Substitutions in a minibinder against the ribonuclease P protein

How does a small protein cover a surface where charged side chains, hydrophobic side chains and exposed backbone lie close together? That was the problem posed by the protein component of ribonuclease P from Actinomycetes, at a site where arginine-rich helices flank a β-strand.

The target sequence was: MLPAHARLRRREDFTRVLRSGNRAGRSTLVVHATLGGASNDAGPTENSVRAGFVVSKAVGNAVIRHRVARQLRHLVRDRLSQLPPGSTVVVRALPAAADQTSETLGRDLDGAFRRILKARR

The 67-residue minibinder started as: SEEEELDLFARFFSENMVEIAVPEKEAERLLNMPGGPDKFLKLLFREFKKDPKEFKRFRAAVKAAKQ

This is the structural model for those sequences.
């Protein structure tokens, strides 16, 4: 829930992640991220990493898609400290993500994060 | 307005770790077009509105933010 007077970021901050942010594709997922650079108008201690999840409809029915998204949410939460404060991440689950173990999804996520951090933009 | 609503949706999506199902071929096609990220965001919002539970949470958050 947003605080009553919290400032909301413009959609330009979100679309920047997709336009000019770092992108890394793996067999089960694609990661888009902007590393750090949080706006100071969000407050002096804004350190959170923001993440959104997009699931391909070809992954499966609603039950399967929700399971994949839940797996990815947990995996990303466990890895938030790997990203600089203020980073924004969009994870897109590809059809190959269906019926994968958390270990397989985690390896893909780690590889994508490693590539993005190495490229640093 | 609709533009303000889209701005608020973009933030809500990333801050609440919301999942949205989209056609991957359409999503990738849109992202490769001029203005693709905005088109993709509009696709996400269209699909998001189909989830009444999450959309209700979003509407409540928008109302709280405008107070």
């Amino acid at each position: 829930m947003l605080p009553a007077h919290a400032r909301l970021r413009r959609r330009e901050d979100f679309t920047r992640v997709l336009r000019s942010g770092n992108r890394a594709g793996r067999s089960t997922l694609v990661v888009h991220a902007t590393l750090g650079g949080a706006s100071n108008d969000a407050g002096p201690t804004e350190n959170s990493v923001r993440a959104g999840f997009v699931v391909s409809k070809a992954v499966g029915n609603a039950v399967i898609r929700h399971r994949v998204a839940r797996q990815l949410r947990h995996l990303v939460r466990d890895r938030l400290s790997q990203l600089p404060p203020g980073s924004t991440v969009v994870v897109r689950a590809l059809p190959a993500a269906a019926d994968q173990t958390s270990e397989t999804l985690g390896r893909d996520l780690d590889g994508a994060f490693r590539r993005i951090l190495k490229a640093r933009r | 307005s609709e533009e303000e609503e889209l701005d608020l949706f973009a933030r809500f999506f990333s801050e609440n770790m919301v999942e949205i199902a989209v056609p991957e071929k359409e999503a990738e096609r849109l992202l490769n077009m001029p203005g693709g990220p905005d088109k993709f965001l509009k696709l996400l919002f269209r699909e998001f509105k189909k989830d009444p539970k999450e959309f209700k949470r979003f509407r409540a958050a928008v109302k709280a933010a405008k107070q």

Each step made one substitution in the parent sequence, meaning the best design up to that point. All structures and outcomes here came from computational prediction, and none was measured in an experiment.

The first step changed leucine 44 to tryptophan in the binder's third helix, and the modelled interaction became much weaker. Leu44 had rested against the target's Phe14 and Val54. With tryptophan, the binder could not be placed reliably on the target, perhaps because the indole was too large for that space. Leucine stayed.

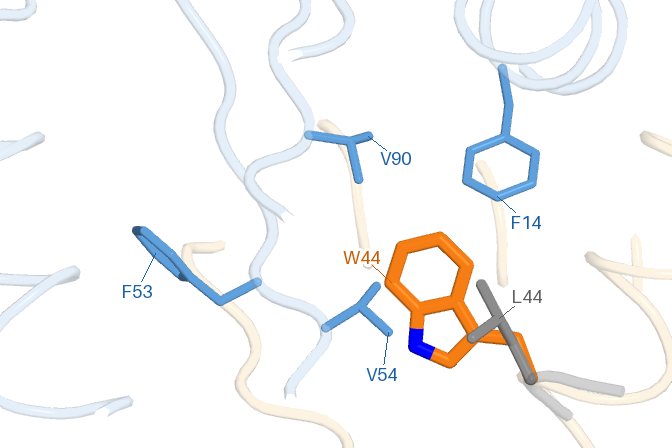
Binder leucine 44 to tryptophan, with the old side chain in gray, the new one in orange, and target Phe14, Phe53, Val54 and Val90 in blue. Throughout, dashed lines are the polar contacts of just the one model drawn; some don't hold up in repeat predictions, and the text doesn't count them.

Changing glutamate 19 to alanine, in the binder's strand, sent computed binding sharply up. The glutamate had formed a hydrogen bond with target His66 and a salt bridge with Arg73, while lying against Ala69. Alanine only grazed target Phe53, Ala69 and Arg73. Elsewhere, the backbone of binder Met17 gained a hydrogen bond to target Arg73, and binder Glu24 traded a salt bridge with target Arg92 for a hydrogen bond to Ser56. The smaller side chain may have let the strand and its adjoining loop settle better, outweighing an attractive charge pair. This variant became the parent sequence.

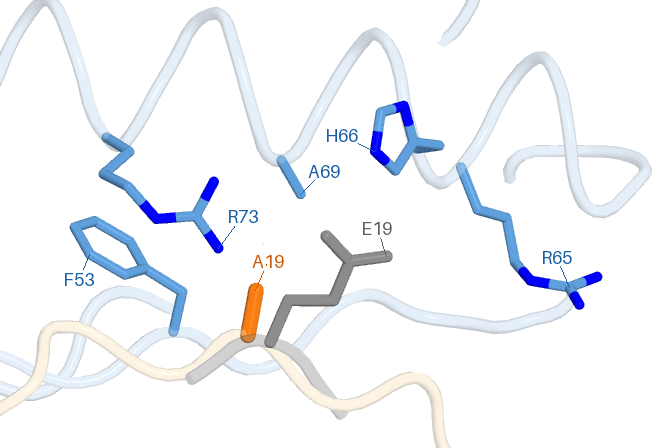
Binder glutamate 19 to alanine, with target Phe53, Arg65, His66, Ala69 and Arg73.

With glutamate 15 changed to phenylalanine in the first helix, the design ranked lower. Both side chains touched target Arg50, but only glutamate made a salt bridge with target Arg10. Losing that pairing probably explained the decline, and the substitution was dropped.

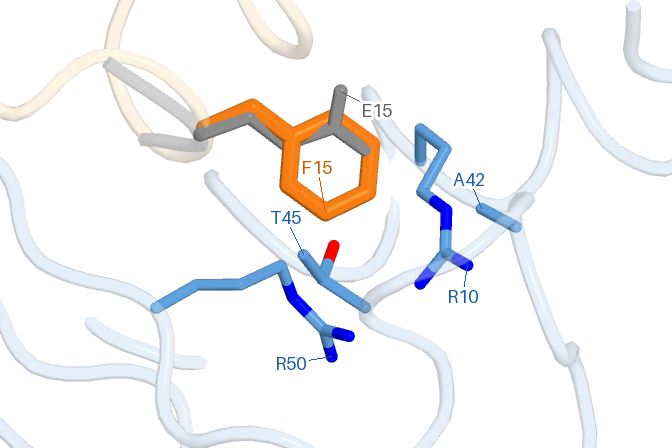
Binder glutamate 15 to phenylalanine, with target residues including Arg10 and Arg50.

Arginine 11 to glutamine, in the same helix, left computed binding about level. The binder's arginine had sat against the target's Arg10, placing like charges together. Glutamine kept the contact without the charge, so any repulsion there seemed to cost little. The parent sequence was retained.

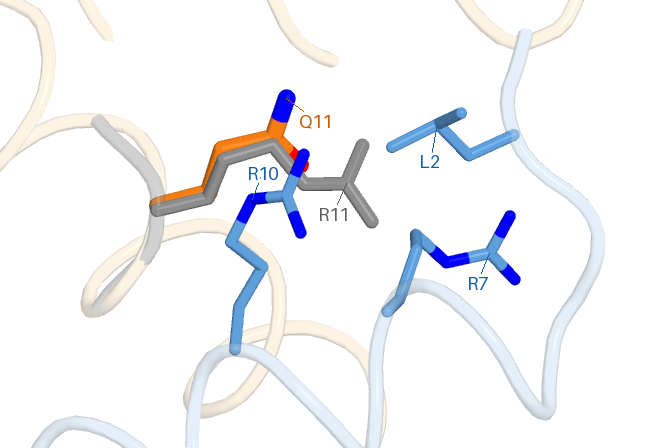
Binder arginine 11 to glutamine, with target Leu2, Arg7 and Arg10.

The next step took leucine 6 to histidine, and the ranking hardly moved. In the binder's first helix, Leu6 had leaned on target Arg11, whereas histidine found no lasting partner. That contact appeared dispensable, but with nothing gained, leucine was kept.

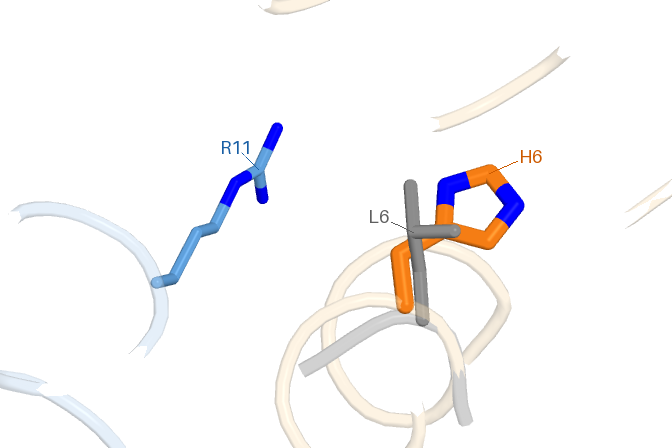
Binder leucine 6 to histidine, with target Arg11.

When isoleucine 20 went to arginine, computed binding fell steeply. This strand residue made backbone hydrogen bonds with target Phe53 and Val55 both before and after. Around it, however, binder Met17 lost its hydrogen bond to target Arg73, binder Ala21 left target Lys57, and binder Glu24 switched from target Ser56 back to Arg92. A long, charged side chain may have disturbed the fit around the paired strands. It was not carried forward.

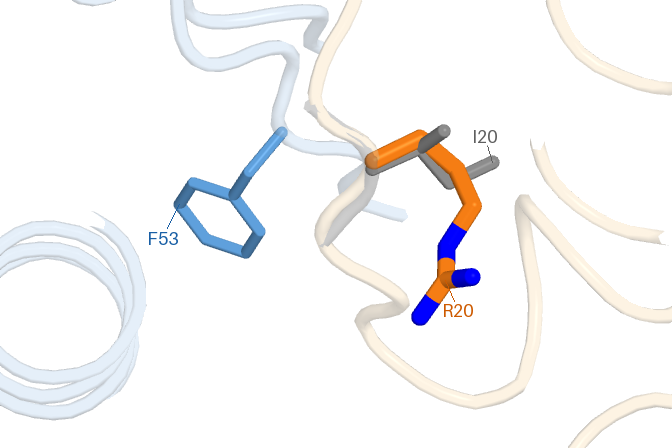
Binder isoleucine 20 to arginine, with target Phe53.

Phenylalanine 40 to histidine, in the third helix, made the modelled interaction far weaker. The phenyl ring had lain on a hydrophobic patch formed by target Phe14, Leu18 and Val54. Histidine instead met target Thr15 and Arg19, suggesting that the more polar ring was poorly suited to covering the patch. The parent sequence kept phenylalanine.

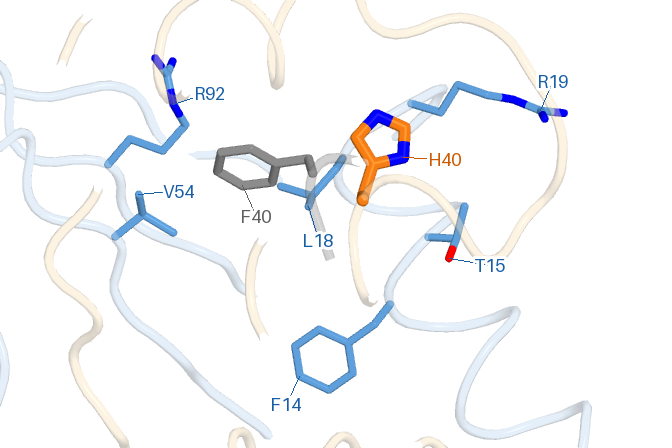
Binder phenylalanine 40 to histidine, with target Phe14, Thr15, Leu18, Arg19, Val54 and Arg92.

Back in the first helix, arginine 11 to histidine ranked about even with the parent sequence and was not adopted. Histidine preserved the contact with target Arg10 and added one with target Leu2. Together with the glutamine result, this suggested a tolerant position.

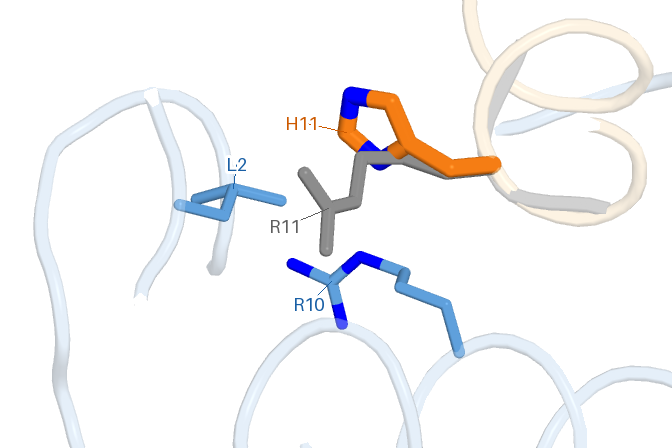
Binder arginine 11 to histidine, with target Leu2 and Arg10.

Leucine 44 to phenylalanine ranked far lower and was set aside. The new ring still reached target Phe14 and Val54, but binder Phe40 lost contact with Val54, and binder Glu15 no longer lay against target Arg50. As with tryptophan, crowding was a plausible cause: a larger residue can keep its own contacts while displacing a neighbour.

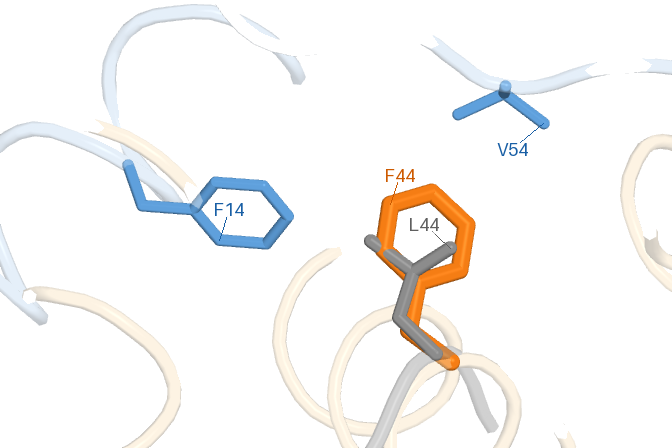
Binder leucine 44 to phenylalanine, with target Phe14 and Val54.

After leucine 41 was changed to isoleucine, the modelled interaction was essentially unchanged. Either isomer reached target Arg11 and Phe14 from the third helix. Binder Asp38 lost its salt bridge with target Arg11 at no evident cost. Leucine remained in place.

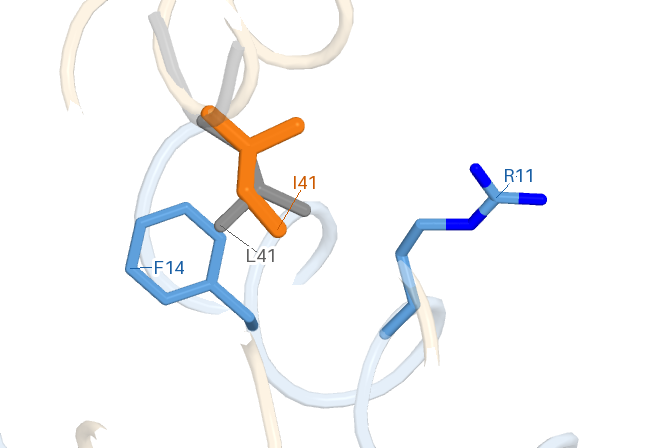
Binder leucine 41 to isoleucine, with target Arg11 and Phe14.

Computed binding held steady when phenylalanine 40 became tyrosine. Tyrosine covered the same target residues, Phe14, Leu18 and Val54, so an added hydroxyl appeared acceptable on a ring that still offered a hydrophobic face. The parent sequence stood.

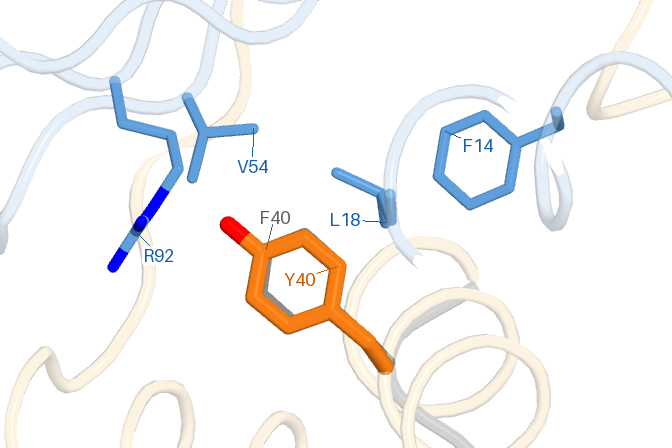
Binder phenylalanine 40 to tyrosine, with target Phe14, Leu18, Val54 and Arg92.

Phenylalanine 40 to isoleucine also ranked about the same, and was not kept. Of the ring's partners on the target, isoleucine retained only Leu18. Set beside histidine and tyrosine, this suggested that hydrophobic character mattered more here than aromaticity.

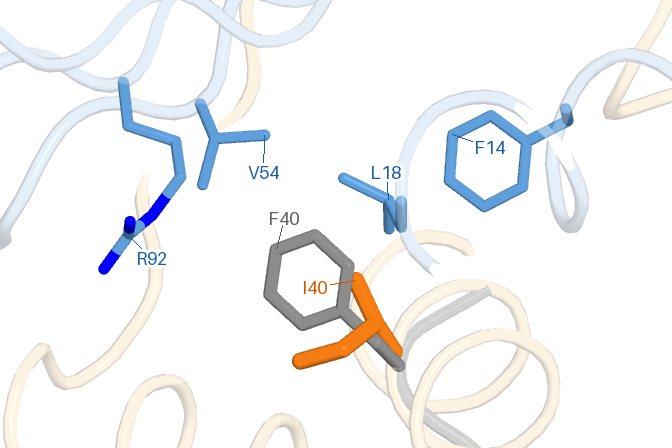
Binder phenylalanine 40 to isoleucine, with target Phe14, Leu18, Val54 and Arg92.

Leucine 44 to lysine greatly weakened the modelled interaction. Where leucine had fitted against target Phe14 and Val54, the lysine variant gave no dependable bound arrangement. Burying a charge against those residues would probably be costly, so this position seemed sensitive to polarity as well as size. Leucine was again retained.

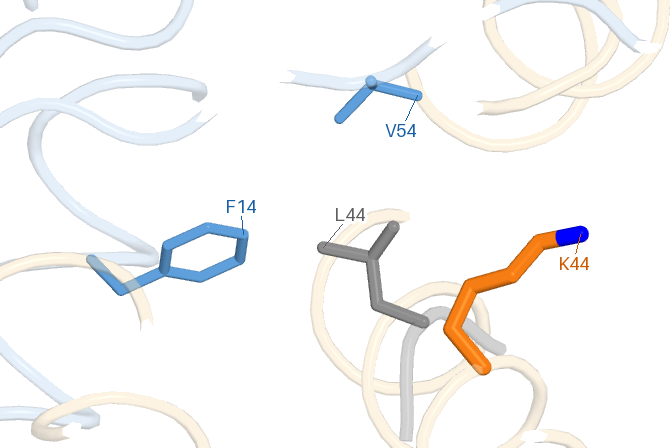
Binder leucine 44 to lysine, overlaid on the parent's pose, with target Phe14 and Val54.

Isoleucine 20 to valine raised computed binding. The backbone hydrogen bonds to target Phe53 and Val55 persisted, and the contacts did not explain the gain. Valine is β-branched and strand-friendly like isoleucine, and being one carbon smaller it may have fitted more easily where arginine had fared badly. The variant became the parent sequence, carrying Ala19 and Val20.

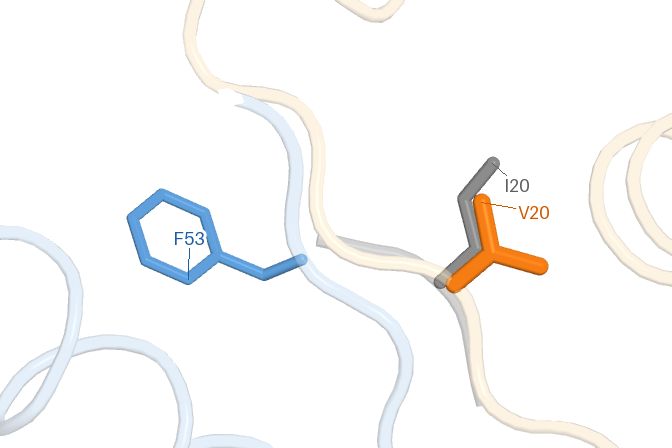
Binder isoleucine 20 to valine, with target Phe53.

With serine 14 changed to leucine in the first helix, the modelled interaction grew stronger. Serine had contributed a backbone hydrogen bond to target Ala51. Leucine kept it and also reached target Arg10, Phe14 and Thr88, probably filling space that the small polar side chain had left open. This substitution joined the parent sequence.

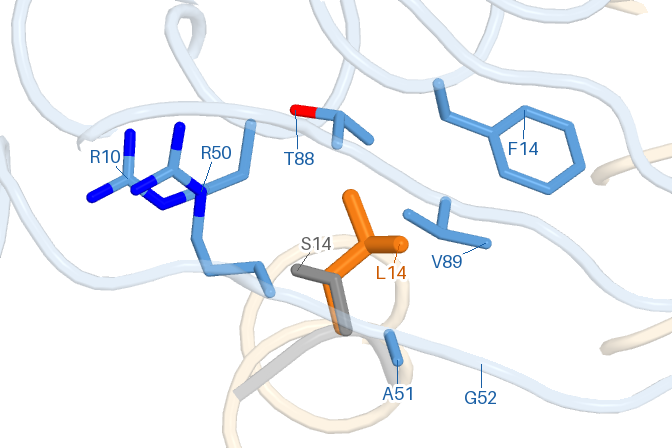
Binder serine 14 to leucine, with target residues including Arg10, Phe14, Ala51 and Thr88.

Aspartate 7 to alanine, also in the first helix, made no clear difference to computed binding. Aspartate had touched target Arg7 and formed a salt bridge with target Arg11, while alanine simply rested against the latter. That charge pair apparently added little on balance, and the parent sequence was left as it was.

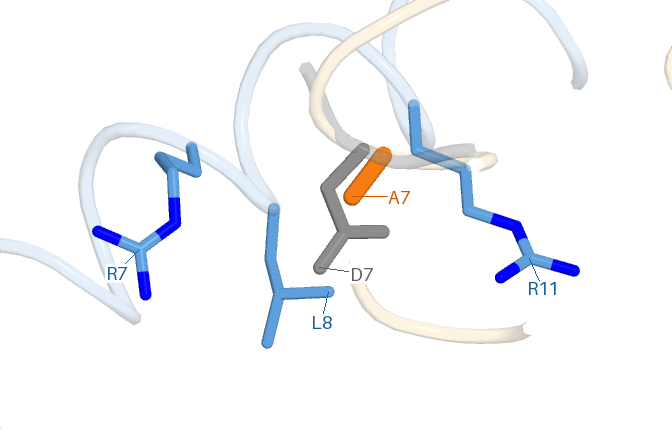
Binder aspartate 7 to alanine, with target Arg7, Leu8 and Arg11.

The best design overall combined glutamate 19 to alanine, isoleucine 20 to valine and serine 14 to leucine, and it ranked far higher than the start.

Its sequence was: SEEEELDLFARFFLENMVAVAVPEKEAERLLNMPGGPDKFLKLLFREFKKDPKEFKRFRAAVKAAKQ

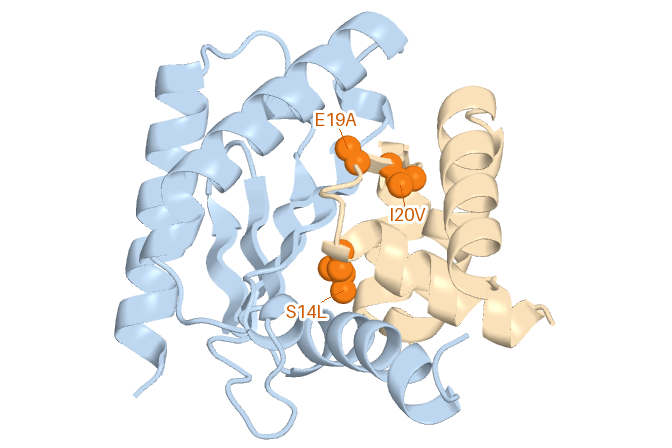
The whole final complex, with the target in pale blue, the binder in pale orange, and the side chains that differ from the start as orange spheres.

Taken together, the predictions favored a binder that paired with the target's strand and covered the hydrophobic patch beside it. Binder positions 14, 17, 18, 20 and 22 supplied backbone hydrogen bonds along target Ala51, Phe53, Val55 and Lys57. In that region the preferred side chains were a small alanine at 19, a compact valine at 20, and a leucine at 14 that reached target Phe14. Binder Phe13 and Met17 also lay against the target, although neither was varied.

Over target Phe14, Leu18 and Val54, the predictions favored leucine at binder position 44 and a largely hydrophobic residue at 40, whether phenylalanine, tyrosine or isoleucine. Neighbouring position 41 accepted leucine or isoleucine. Glutamate was worth keeping at 15, opposite target Arg10, while binder positions 6, 7 and 11 tolerated the substitutions tried. The choices to avoid were aromatic bulk or lysine at 44, histidine at 40, arginine at 20 and glutamate at 19. Even on this arginine-rich surface, a salt bridge did not guarantee stronger predicted binding.